# Shaping an antibody against a RelE/ParE toxin

The target was a RelE/ParE family toxin from an Acidobacteriota type II toxin-antitoxin system.

Target sequence: MKQIRFDPNVPAEVRSIGQQTALQILTALHRYAETGVGSVKPLSGEFEGLLRLRVGNYRVLFDETEDTITVHRVLDRKDAYR

Starting antibody Fv: VH: QVQLQESGPGLVAPSQSLSITCTVSGFSLKSYAVNWVRQPPGKGLEWLGMIARSGKTYYNSALKSRLSISKDNSKSQVFLKMNSLHTDDTARYYCARMDLGAFDYWGQGTTLTVSS VL: DIVLTQSPASLSASVGETVTITCRASGNIYDNLAWYQQKQGKSPQLLVYSADRLGDGVPSRFSGSGSGTQYSLKINSLQPEDFGSYYCQHSSDSSITFGGGTKLEIK

The site ran from a helix (R31 to T35) through a loop (G36 to S39) into a strand (V40 to P42), flanked by K2, R54 and E66. Bare residue names belong to the target, while HC and LC mark the antibody's heavy and light chains, each numbered sequentially. All structures and effects here came from comparing computed models, with nothing measured.

## The helix end and glycine loop

The HC M50Y/LC N32V variant showed poorer predicted binding than the start. HC M50 had nestled against T35 and V37, which tyrosine only grazed, and neighboring contacts with T35 and G36 disappeared. LC 32 still touched S39. A flexible methionine may fit better than a rigid ring.

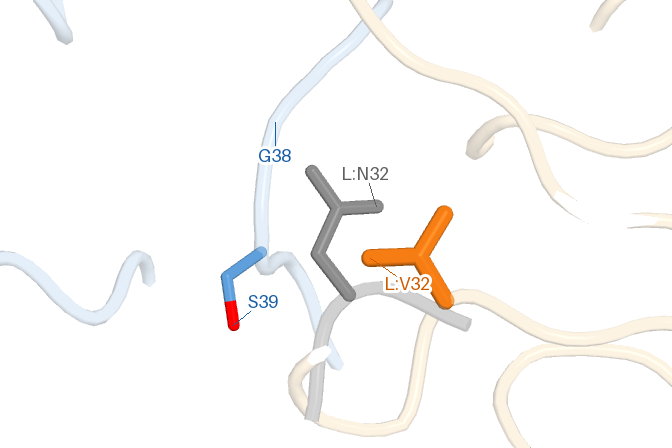
LC N32V near G38 and S39, with the old side chain gray, the new one orange and target residues blue. Throughout, dashed lines are the polar contacts of just the one model drawn; the text goes by what most predictions agree on, which may be fewer bonds.

With HC K56Y/LC N32V, predicted affinity fell sharply. HC 56 lost its faint contact with E34. The valine reached both G38 and S39, but the salt bridge from LC D31 to R54 vanished, as did HC L100's packing against V40. Valine featured in both setbacks, though never alone.

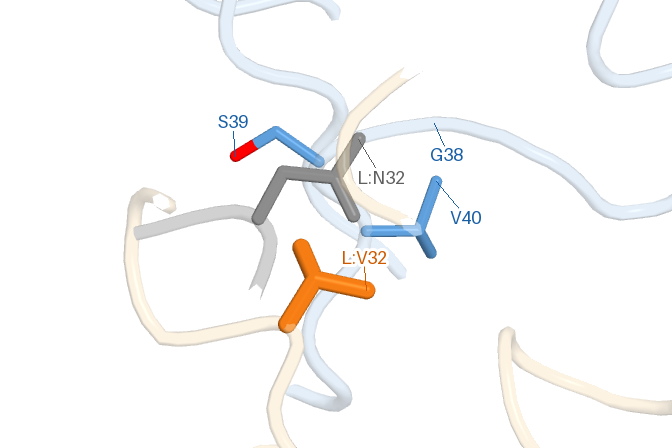
LC N32V beside G38, S39 and V40.

## The N-terminus and basic flank

Variant HC R53L/LC Y30D was modelled as tighter and became the best design so far. Arginine had bridged to E64 and hydrogen-bonded to the Y32 and A33 backbone, but crowded the positive K2. Leucine gave up those bonds, packed against M1 and K2, and kept the backbone bond to E34. At LC 30, aspartate traded packing on R54 and G56 for a hydrogen bond to the G56 backbone. Less positive charge facing a basic surface plausibly helped.

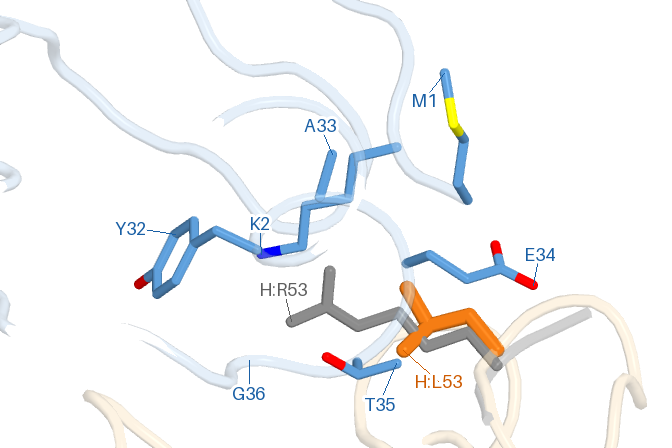
HC R53L among M1, K2 and Y32 to G36.

The LC D52R/LC D93G variant showed far poorer predicted binding. The aspartates had formed salt bridges with K41 and R31, respectively. Both were lost, and the antibody settled into a different pose, suggesting that at least one helped orient it.

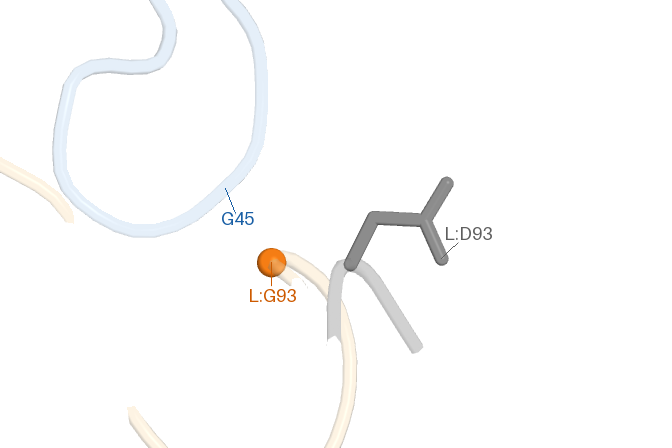
LC D93G near G45, with the old binder laid onto the new pose.

## Around G38 and S39

After HC A33I/LC N32F, computed affinity dropped steeply, and the model could not place the antibody confidently. Alanine had rested against T35 and asparagine against G38, so the larger replacements may have lacked room.

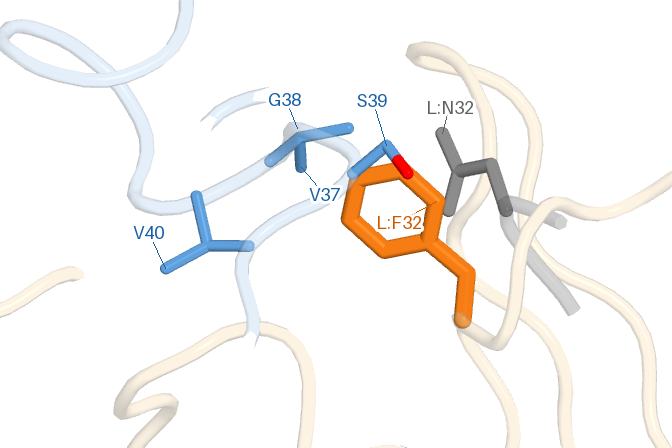
LC N32F beside V37 to V40.

Variant LC N32T/LC S50Q came out tighter in the prediction and was carried forward. Threonine touched S39 as well as G38. Glutamine kept serine's hydrogen bond to the V40 backbone, added one to the G38 backbone, and lay along S39 to K41. LC S91 also gained a backbone bond to G38. Glycine leaves the main chain accessible, which probably suits a long polar side chain.

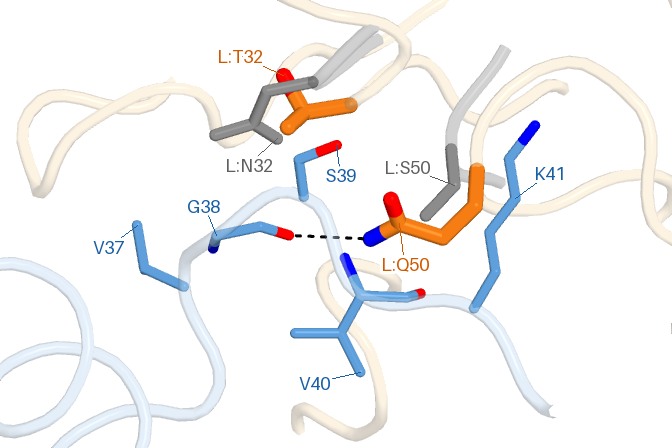
LC S50Q and LC N32T along V37 to K41.

## Both ends of the helix and the strand

The HC L53G/LC D93Y variant showed about the same predicted binding and was not kept. Glycine lost the packing on M1 and K2 but preserved the backbone bond to E34. Tyrosine leaned on R31, which aspartate by then only brushed. New HC contacts with M1 and E66 may have offset losses at T35 and G38.

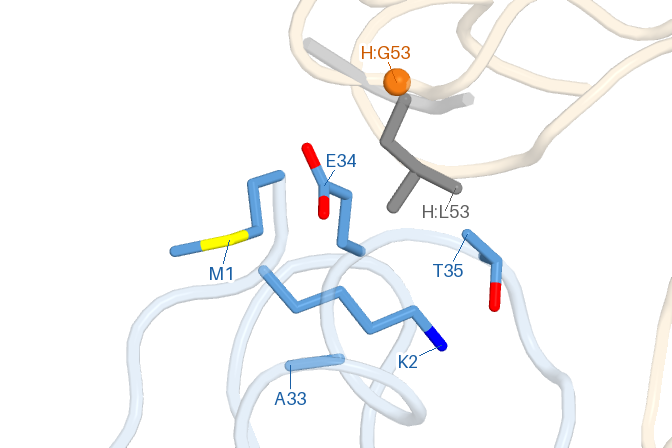
HC L53G near M1, K2 and A33 to T35.

HC K56F/HC L100W cut predicted affinity heavily, leaving no reliable pose. The lysine had scarcely met E34, whereas the leucine sat against Y32 and V40. Tryptophan may have overfilled that hydrophobic spot, although an aromatic at HC 56 had also accompanied an earlier large loss.

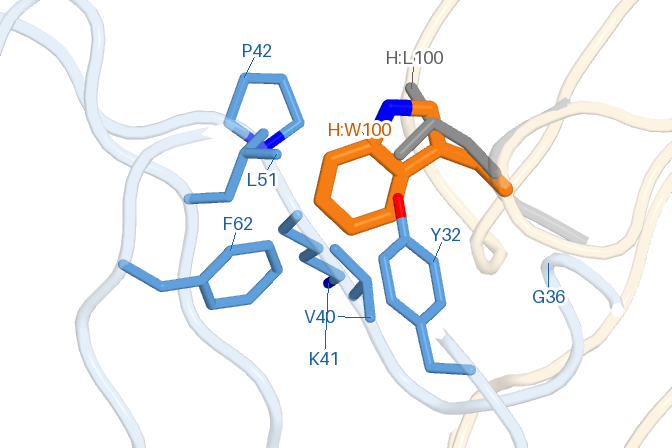
HC L100W near Y32, V40 and L51, with the variant laid onto the earlier pose.

Variant LC R53E/LC S91H was modelled as looser than the best design so far. Glutamate removed a like-charge clash with K41 but formed no salt bridge, and it lost arginine's packing on K41 and hydrogen bond to the P42 backbone. Histidine lost serine's backbone bond to G38. Those bonds may have mattered more than the charge relief.

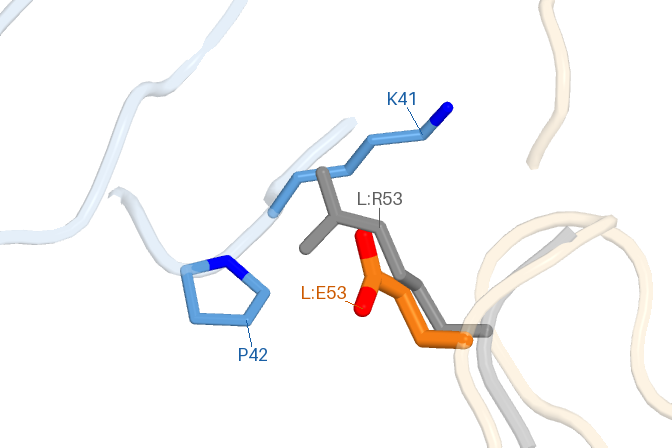
LC R53E beside K41 and P42.

With HC L53G/LC T32E, predicted affinity decreased greatly. Glycine again shed the packing on M1 and K2. Glutamate kept its loop contacts and gained a salt bridge to R31, but the bonds to the G38 and P42 backbone went, and HC D99 came close to the like-charged E64. Since HC L53G had been tolerated with another partner, glutamate was the likelier cause.

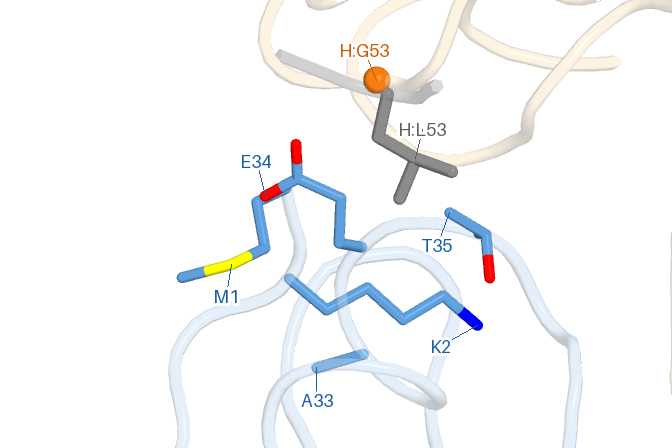
HC L53G next to M1, K2 and A33 to T35.

## The R54 edge and the E34 side

The LC D30Q/LC S91F variant showed much poorer predicted binding, with no dependable pose. In the best design so far, LC D30 bridged to R54 and bonded to S39 through its backbone, while LC S91 bonded to G38. A ring at LC 91 may have crowded the loop, as histidine perhaps had.

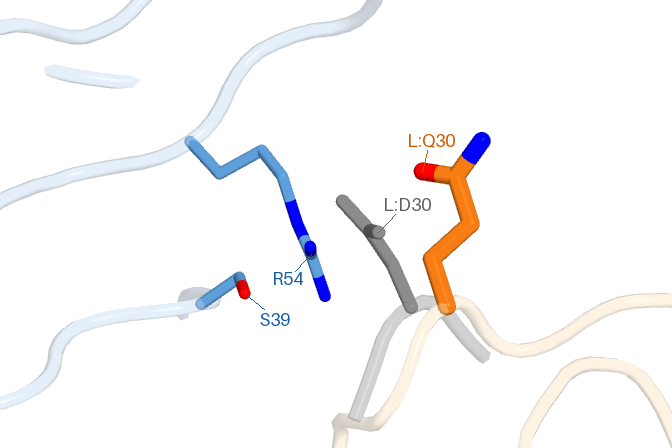
LC D30Q near S39 and R54, with the variant laid onto the earlier pose.

Following HC S54H/HC M98N, computed affinity plunged, and the complex became too uncertain to interpret. Serine had hydrogen-bonded to E34 and methionine had covered G36. The pair put bulk at a small polar contact and polarity at a nonpolar one, and either could have hurt.

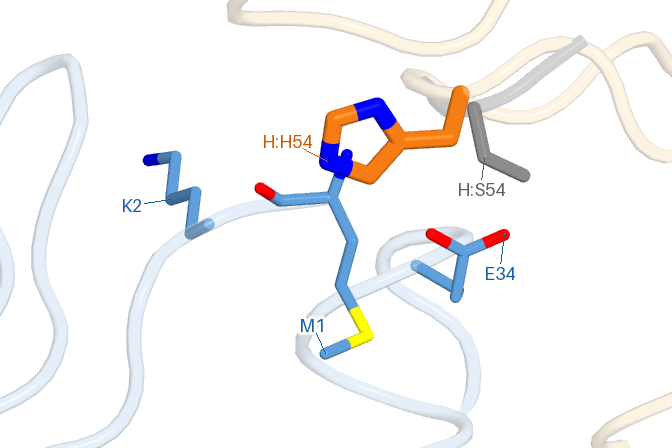
HC S54H near M1, K2 and E34, with the variant laid onto the earlier pose.

Variant HC L53D/HC G101L was predicted to be far looser, without a trustworthy placement. Aspartate replaced the leucine on M1 and K2, bringing negative charge near E34. HC G101 had bonded to G36 backbone to backbone, a close approach that a leucine might block.

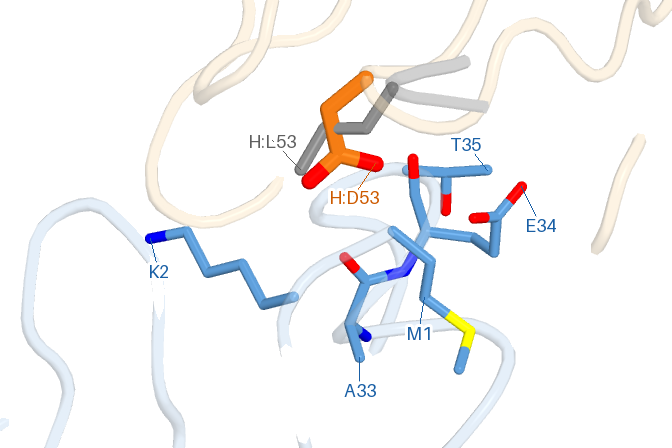
HC L53D near M1, K2 and A33 to T35, with the variant laid onto the earlier pose.

## The rim of the site

The HC S31L/LC Y49P variant showed far weaker predicted binding and no settled pose. Leucine could not supply serine's hydrogen bond to the E66 backbone. The tyrosine had only skimmed P42, but proline may have distorted its framework strand.

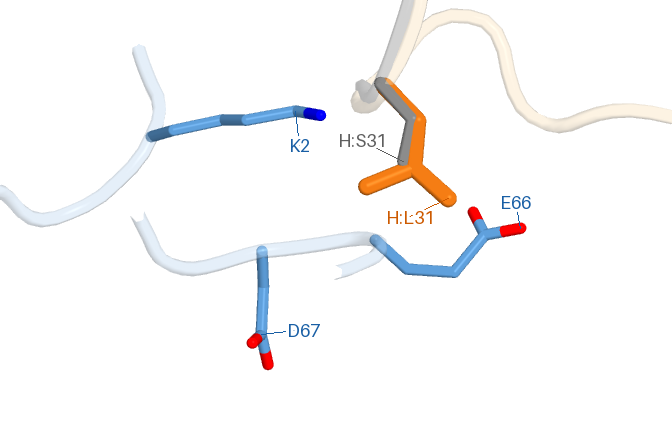
HC S31L near K2, E66 and D67, with the variant laid onto the earlier pose.

As a result of HC A52G/LC D30N, predicted affinity increased, and both swaps were kept. Glycine touched E34 less than alanine had, while the backbones of HC L53 and HC S54 gained hydrogen bonds to it, perhaps because the loop could move closer. Asparagine gave up the R54 salt bridge, but its backbone bonded to both S39 and R54.

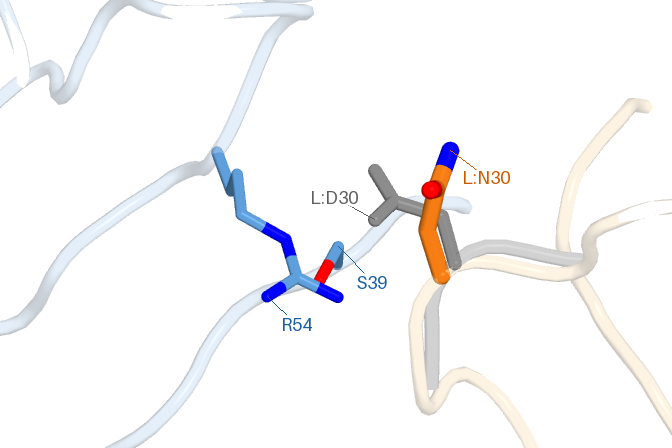
LC D30N beside S39 and R54.

## What this toxin wants from a binder

The best design overall carried HC A52G/R53L and LC Y30N/N32T/S50Q. It had a confidently modelled interface and was predicted to bind far better than the start.

Final sequence: VH: QVQLQESGPGLVAPSQSLSITCTVSGFSLKSYAVNWVRQPPGKGLEWLGMIGLSGKTYYNSALKSRLSISKDNSKSQVFLKMNSLHTDDTARYYCARMDLGAFDYWGQGTTLTVSS VL: DIVLTQSPASLSASVGETVTITCRASGNINDTLAWYQQKQGKSPQLLVYQADRLGDGVPSRFSGSGSGTQYSLKINSLQPEDFGSYYCQHSSDSSITFGGGTKLEIK

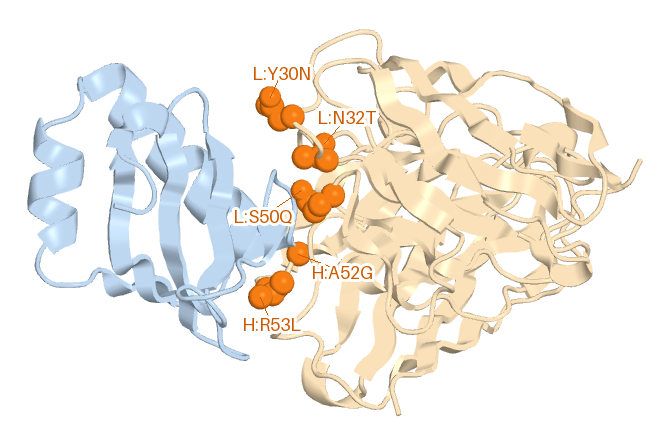
The final complex, with the target pale blue, the binder pale orange and changed side chains as orange spheres.

Swaps came in pairs, so individual preferences remain inferences. The predictions favor a close fit along E34 to P42, rich in backbone hydrogen bonds. That means small residues at HC 33, HC 52 and HC 101, serines at HC 31, HC 54 and LC 91, and threonine at LC 32. Glutamine at LC 50 reaches the target's main chain, and asparagine suits LC 30.

They also favor methionines at HC 50 and HC 98, leucine at HC 100 against Y32 and V40, and an uncharged HC 53 beside K2. Aspartates at LC 31 and LC 52 meet the basic flank, while LC R53 holds the P42 backbone. The changes to avoid are bulk against the glycine loop, aromatics at HC 56, proline at LC 49, and added charges that come at the cost of backbone bonds.